The binder covers a surface of a YCII-related domain-containing protein from an unclassified Mesorhizobium where helices, a short loop and neighbouring β-strands meet. It is a nanobody (VHH) of 123 residues, numbered sequentially along the chain rather than by an antibody scheme. All structures and effects on binding described here are computational predictions, not measurements.

Target sequence: MSTFREAVHASEQESTQGMLGLLVYALLLEKTPLWNEDAGGRIARIGEHIGYYAELERQNKVFLAGPFVDDPDHPDGMILLKVASEAEAHEIAQGDIFHVLKYRTYRVRPWLINKGALDLSVHFSDRSFNLA

Starting binder sequence: QVQLVESGGGLVQAGGSLRLSCAASGSISRILIMGWYRQAPGKERELVAAITSSGRIFYADSVKGRFTISRDNAKNTVYLQMNSLKPEDTAVYYCNFDALPRPGGWYHQQDYWGKGTPVTVSS

Predicted structure:
């Protein structure tokens, strides 16, 4: 009885061995009707919005962030947070002026990053890099 | 079952002050944002001020420097101190609490609104 379940569990552990295993919290952002109904008010506050996440990125709390580009003016998006808990992810989301002004709603989903690849080109003479 | 109760509105002369308060009656937990909105006749409801559970504060440009928002978490109460009032501040003022939904749910789905308290600023 237990031998089959034990074998399945051990196989799952072996299949994930050596993977990155980086836990992030995904903020899935979705526009509200107000996004278009008060575009002027939203645009007036965009600097505060951008600056908020730029500061979080400098603190190493933003892993990746960007809009979904399947809708004009790109109202929906996702932010991957490297934070200690779901509660901290909610704290960050509520501090975004676009959420406070009700231009967007959000969901928090824990997401385990196991695989990925980056190609990085570094140029010593001009101290630059390119991602590919 | 949850009701938000505003108080402190009324008639005031230009240059005067009012202090609004709003408290939740009933059981309400996990309030993340407390705020004040206003609606003048013929206009859309607009944000006046909001304060998050982490202490971040937001003001409309039209009230910045004149209004101060604060919250008392032990009483689930939000306050709006309105100084240097202008006739343009005449509106019905509504309090709004945004409470955290269940884990994994959409944040704004648990809005609570007050019935509003009128403020009239005479010249």
């Amino acid at each position: 009885m237990s031998t089959f379940r034990e074998a399945v569990h051990a196989s799952e552990q072996e299949s994930t061995q050596g993977m990155l295993g980086l836990l992030v919290y995904a903020l899935l952002l979705e526009k509200t009707p107000l996004w278009n109904e008060d575009a002027g008010g939203r645009i007036a506050r965009i600097g505060e919005h951008i600056g908020y996440y730029a500061e979080l990125e400098r603190q190493n709390k933003v892993f990746l962030a960007g809009p979904f580009v399947d809708d004009p003016d790109h109202p929906d998006g996702m932010i991957l947070l490297k934070v200690a808990s779901e509660a901290e992810a909610h704290e960050i989301a509520q501090g975004d002026i676009f959420h406070v002004l009700k231009y967007r709603t959000y969901r928090v989903r824990p997401w385990l990053i196991n695989k990925g690849a980056l190609d990085l080109s570094v140029h010593f003479s001009d101290r630059s890099f390119n991602l590919a | 079952q949850v009701q938000l109760v505003e108080s402190g509105g009324g008639l005031v002369q230009a240059g005067g002050s009012l202090r609004l308060s709003c408290a939740a009656s009933g059981s309400i937990s996990r309030i993340l944002i407390m705020g004040w909105y206003r609606q003048a006749p013929g206009k859309e409801r607009e944000l006046v001020a909001a304060i998050t559970s982490s202490g971040r504060i937001f003001y409309a440009d039209s009230v910045k420097g004149r209004f101060t928002i604060s919250r008392d978490n032990a009483k689930n109460t939000v306050y709006l101190q309105m100084n240097s009032l202008k006739p343009e501040d005449t509106a019905v003022y509504y309090c709004n609490f945004d409470a955290l939904p269940r884990p994994g749910g959409w944040y704004h789905q648990q809005d609570y609104w007050g019935k509003g308290t009128p403020v009239t600023v005479s010249s």

Every mutation is in the binder. Each mutant is made from, and compared with, the best design so far, called the baseline.

The Y59F mutation removes the hydroxyl from a CDR2 tyrosine whose backbone hydrogen-bonds to target R45. Predicted binding stays about level, and the baseline is kept. F59 makes the same bond, as expected for a contact that does not use the side chain.

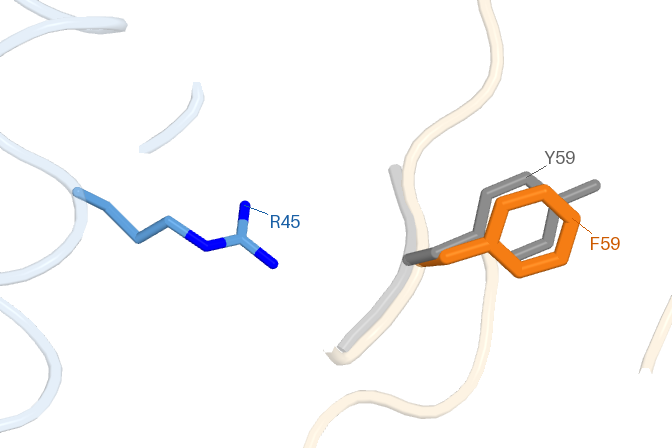
Y59F beside target R45, with the old side chain in gray, the new one in orange and target residues in blue. Here and below, any dashes link polar atoms that lie close in one sampled model; the text goes by what most predictions agree on, which may be fewer bonds.

L32Q in CDR1 and T52I in CDR2 replace residues that both rest against target Q94. The predicted outcome is a loss, and neither is kept. The mutant has no reliable pose, so its contacts cannot show which mutation is responsible.

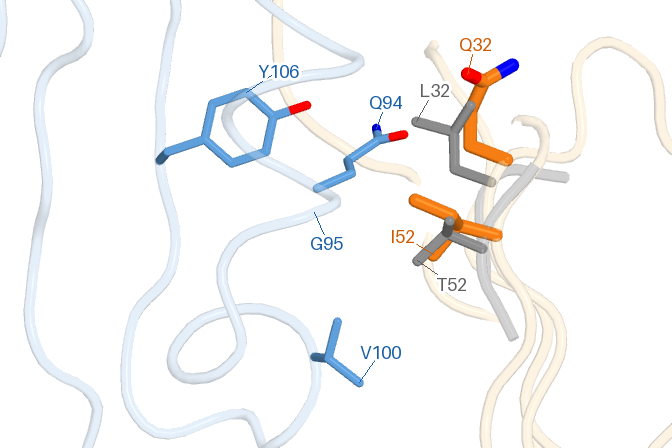
T52I and L32Q with target Q94, G95, V100 and Y106.

L32Q is next combined with D98E and Y107S in CDR3. In the baseline, binder L32 touches target Q94, binder D98 forms a salt bridge with target K102, and binder Y107 lies against target Y106, their backbones hydrogen-bonded. Modelled binding improves, and this mutant becomes the baseline. In a shifted pose, Q32 still touches Q94, while E98 keeps the salt bridge and also hydrogen-bonds to target H99, plausibly through its longer reach. S107 only grazes target R107, and binder Q109 now contacts target Y106. No mutation can be credited alone, but the presence of L32Q here casts suspicion on T52I in the previous mutant.

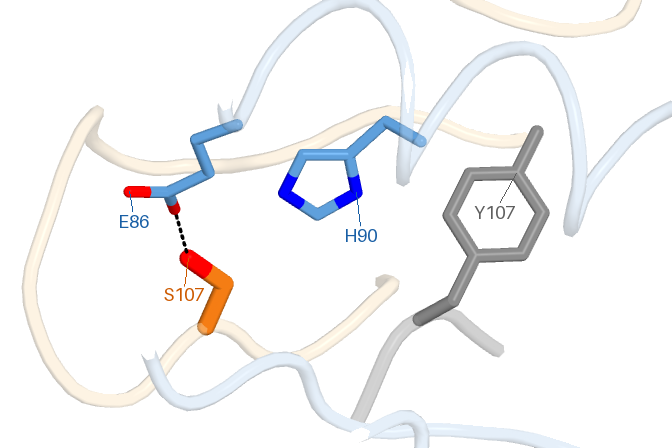
Y107S with target E86 and H90, the old binder laid onto the new pose.

S107R puts a long, positive side chain in place of the serine that grazes target R107. Binding is expected to stay about the same, and the serine is retained. The new arginine makes the same marginal contact, suggesting that this side chain has little to do in the present pose.

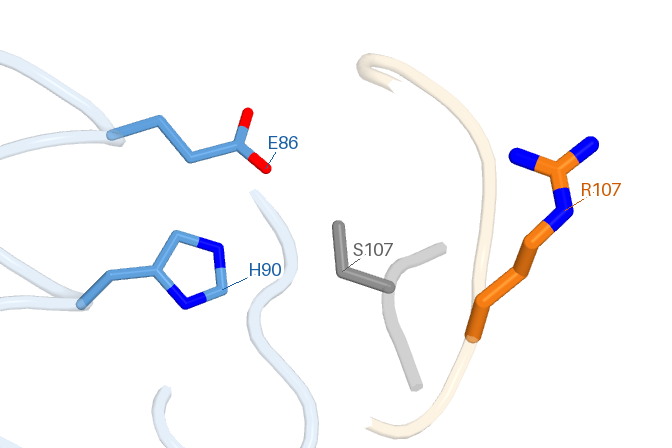
S107R with target E86 and H90.

I33T shortens and makes polar a CDR1 side chain that sits against target Q94. The computed result is weaker binding, and the baseline stands. No dependable pose emerges, but the size and nonpolar surface of isoleucine may both matter here.

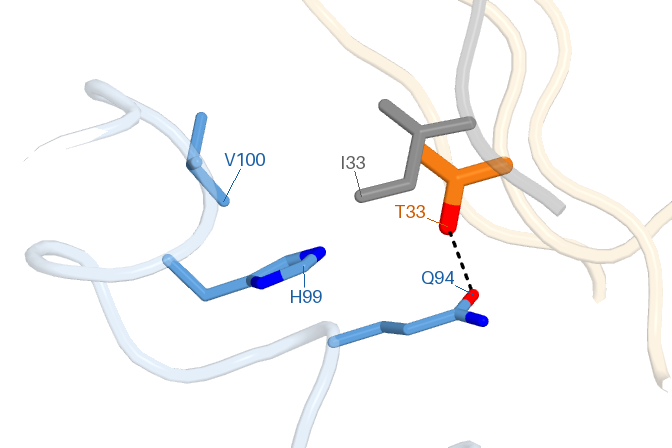
I33T with target Q94, H99 and V100.

L100E introduces an acid where a CDR3 leucine leans on target H90. Predicted binding holds, and the mutation is not adopted. The glutamate finds no lasting partner on the target, which implies that the leucine's contact contributes little.

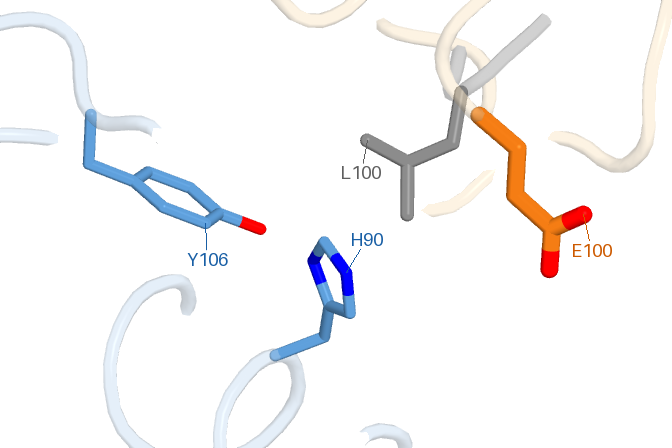
L100E with target H90 and Y106.

F58V in CDR2 is paired with H108N in CDR3. The phenylalanine covers target G95, I97 and V100, and the histidine lies against target R107. Binding is expected to increase, and both mutations enter the baseline. The pose shifts again: V58 stays on I97 and V100, N108 rests on target T105, and binder P101 reaches target H90 and Y106, while binder Q109 leaves Y106. Smaller side chains may let the loops settle more comfortably, although the two effects cannot be separated.

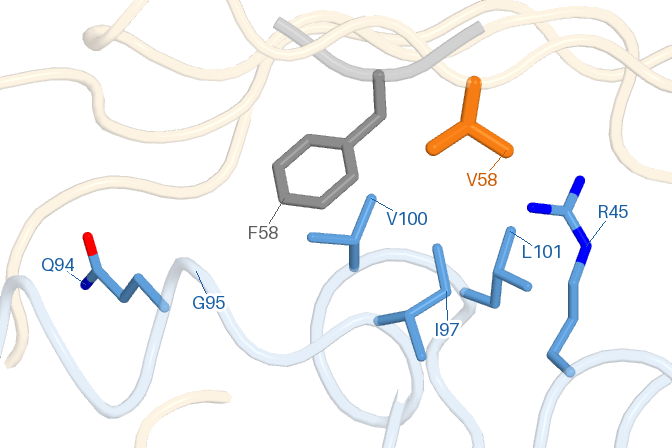
F58V with target R45, Q94, G95, I97, V100 and L101.

G104W places the largest side chain on a CDR3 glycine that brushes target R107 and V108. The predicted outcome is a large loss, and the mutation is discarded. The mutant cannot be placed with confidence. There may be no room for an indole beside the target strand, or the loop may need the backbone freedom of glycine.

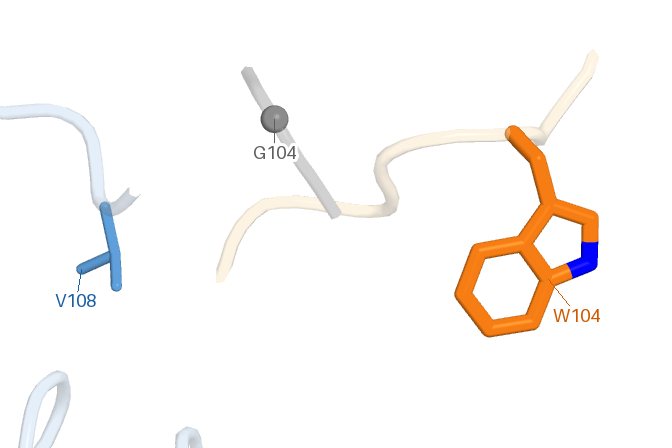
G104W near target V108, with the mutant laid onto the baseline pose.

I33V, L100F and G105Y are made together. Binder I33 contacts target V100, binder L100 contacts target H90, and binder G105 skims target Y106 and R107. Modelled binding worsens sharply, leaving the baseline in place. With no reliable pose, the cause is uncertain. Trimming I33 and adding bulk at a loop glycine both resemble earlier losses, and L100F may also contribute.

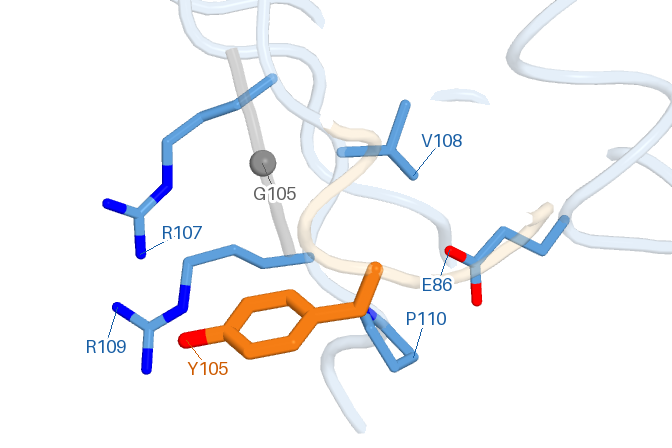
G105Y with target E86, R107, V108, R109 and P110, the mutant laid onto the baseline pose.

A99L enlarges a CDR3 alanine that has no persistent contact with the target. Binding is expected to increase greatly, and this mutant becomes the baseline. The contacts do not explain the gain: the leucine also stays clear of the target, and the salt bridge from binder E98 to target K102 is lost. Better packing within the nanobody, supporting the shape of CDR3, is one possibility.

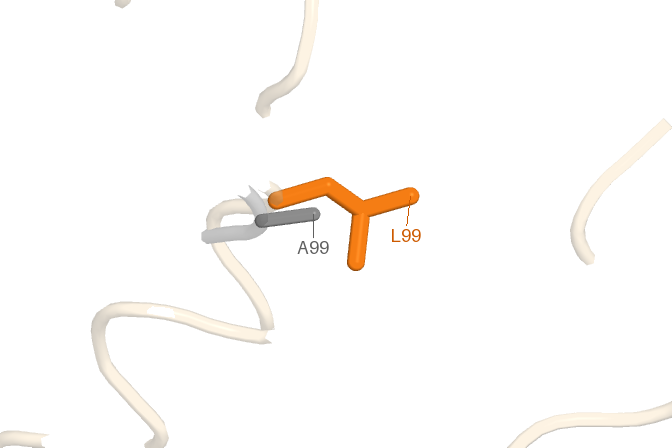
A99L, with no target residue close enough to be drawn.

Q32L and S107Y restore two starting residues, and I33R accompanies them. In the baseline, binder Q32 touches target Q94 and hydrogen-bonds to target Y106, binder I33 lies on target Q94 and V100, and binder S107 pairs its backbone with that of target Y106. The computed result is a large loss, and none is carried forward. In a shifted pose, L32 lies on target H90, E91 and Q94, and Y107 lacks the backbone pairing. R33 hydrogen-bonds to Q94 and the backbone of target H99, but brings its positive charge close to target K102. That repulsion and the lost pairing are both plausible causes.

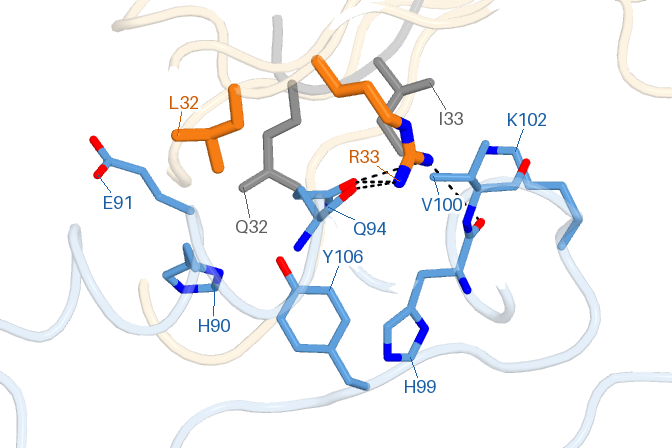
I33R and Q32L with target H90, E91, Q94, H99, V100, K102 and Y106.

V58S and E98M replace a valine seated on target I97, V100 and L101 and a glutamate hydrogen-bonded to target H99. Predicted binding worsens, so the baseline is unchanged. S58 makes only glancing contact with the nonpolar patch, and M98 lies against target V100 and K102 without the bond to H99. Each position seems to lose the chemistry that matches its partner, though their shares are unknown.

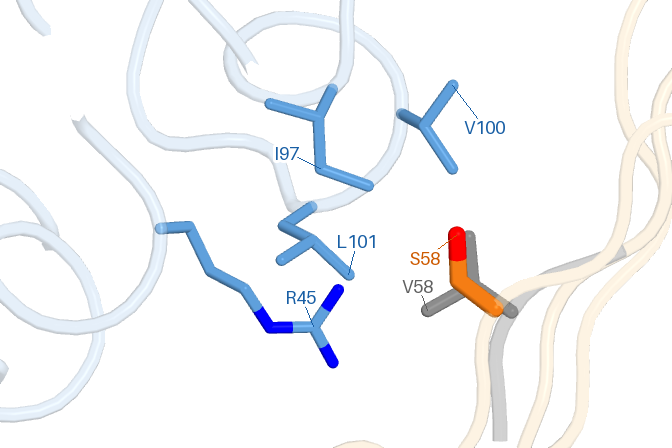
V58S with target R45, I97, V100 and L101.

V58Q and E98Y alter the same two contacts, and N108T replaces the asparagine resting on target T105. Binding is expected to fall steeply, and all three are set aside. No trustworthy pose is obtained. A polar amide may suit the nonpolar patch poorly, and a tyrosine may crowd the space by target H99, but neither idea is tested alone.

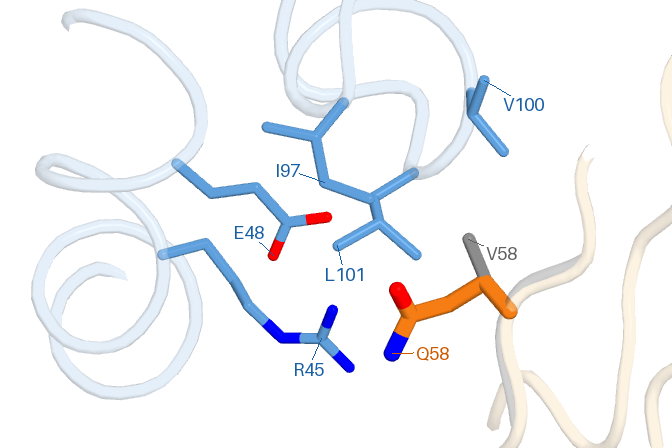
V58Q with target R45, E48, I97, V100 and L101, the mutant laid onto the baseline pose.

V58P and E98T again replace the binder residues facing the nonpolar patch and target H99. The modelled outcome is a loss, and the baseline remains. P58 touches only I97 of the patch, and the short T98 hydrogen-bonds to target K102 instead of H99. Reduced cover of the patch, the backbone constraint of proline or the missing H99 bond could each account for this.

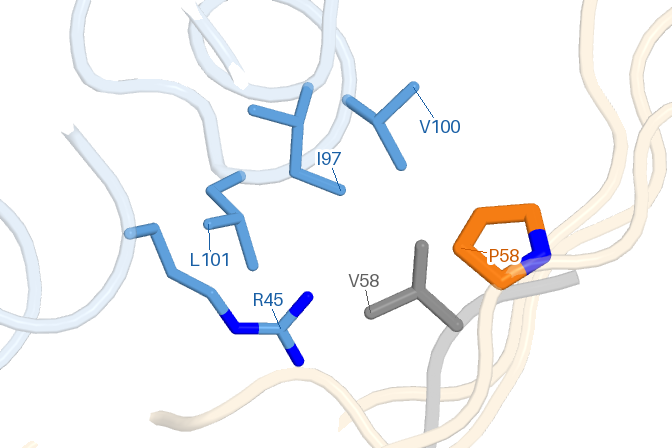
V58P with target R45, I97, V100 and L101.

N108Q adds a methylene to the amide side chain lying on target T105. Computed binding worsens, and asparagine is kept. Q108 still touches T105, binder R56 moves from target I97 to G95, and binder E98 regains its salt bridge with target K102. These contacts give no clear reason for the loss, though the shorter amide may simply fit better.

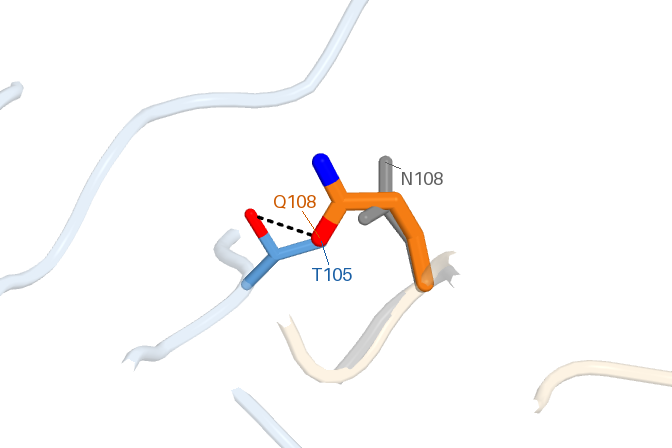
N108Q with target T105.

Q32L is combined with R56K in CDR2. Binder Q32 contacts target Q94 and Y106, while binder R56 forms a salt bridge with target E48, hydrogen-bonds to the backbone of target G95 and touches target I97. Binding is expected to stay about level, and the baseline is retained. Lysine preserves both polar interactions, so either basic residue appears to serve. L32 keeps Q94 but has no bond to Y106, which suggests that this bond is dispensable and that Q32L was not the main cause of the loss seen with I33R and S107Y.

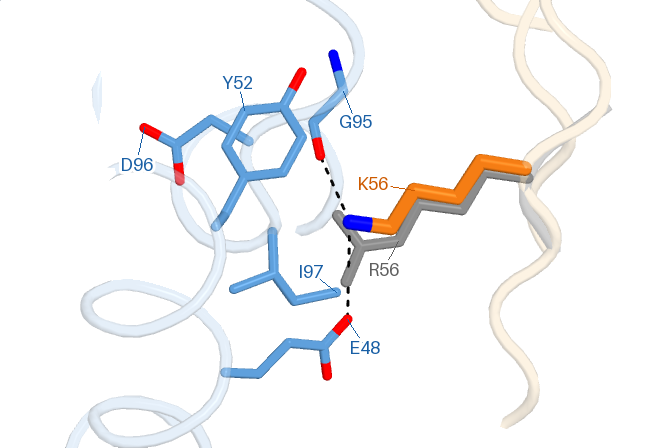
R56K with target E48, Y52, G95, D96 and I97.

W106R replaces a CDR3 tryptophan that spreads across target L28, E30, T105, Y106 and R107. The predicted outcome is a large loss, and tryptophan stays. The arginine forms a salt bridge with target E30, but gives up L28 and Y106 and sits near the like charge of target R107. An ion pair apparently cannot replace a broad aromatic face on these strands.

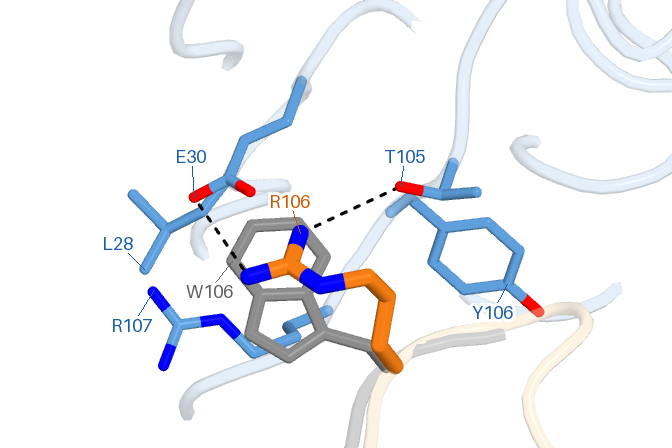
W106R with target L28, E30, T105, Y106 and R107.

Q110Y puts an aromatic ring on a CDR3 position with no stable target contact. Modelled binding improves, and the mutant becomes the baseline. The tyrosine makes no lasting contact either, so the interface offers no explanation, and an effect on the loop itself is only a conjecture.

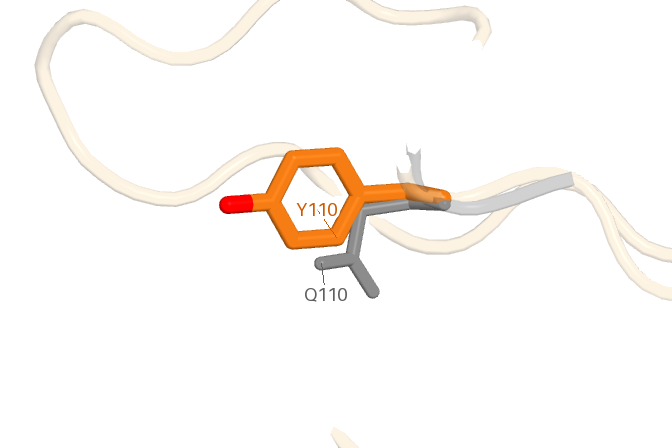
Q110Y, with no target residue near enough to be drawn.

This last baseline is the best design overall, carrying L32Q, F58V, D98E, A99L, Y107S, H108N and Q110Y. It is predicted to bind far better than the starting nanobody, and its interface is modelled with confidence.

Final binder sequence: QVQLVESGGGLVQAGGSLRLSCAASGSISRIQIMGWYRQAPGKERELVAAITSSGRIVYADSVKGRFTISRDNAKNTVYLQMNSLKPEDTAVYYCNFELLPRPGGWSNQYDYWGKGTPVTVSS

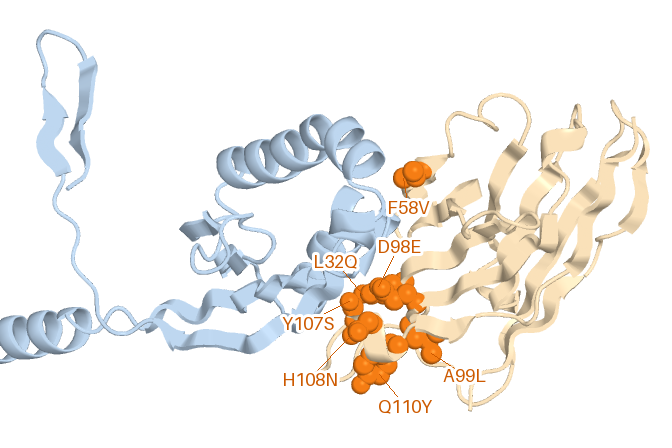
The final complex, with the target in pale blue, the binder in pale orange and side chains that differ from the start as orange spheres.

On the target's strands, the predictions favor a broad aromatic side chain, binder W106, over target L28, E30 and T105 to R107. Beside it they favor binder G104, probably G105, and the short amide of N108, with the backbone of S107 paired to target Y106. On the helical side they favor isoleucine at binder position 33 against target Q94 and V100, and a basic residue at position 56 appears suited to target E48. A compact nonpolar residue at binder position 58 on target I97 and a glutamate at position 98 reaching target H99 are also favored, though only in combined mutants. Binder N96 and D111 engage target K102 in the final model but are never varied. Binder positions 32, 59 and 100 tolerate some change, while leucine at 99 and tyrosine at 110 improve predicted binding without steady target contact.

The predictions disfavor bulk at the CDR3 glycines, smaller or polar residues at binder position 33, and a longer amide at 108. They also disfavor the combinations that replace binder V58 and E98 together, and positive charge at binder positions 33 and 106, where it approaches target K102 and R107 respectively.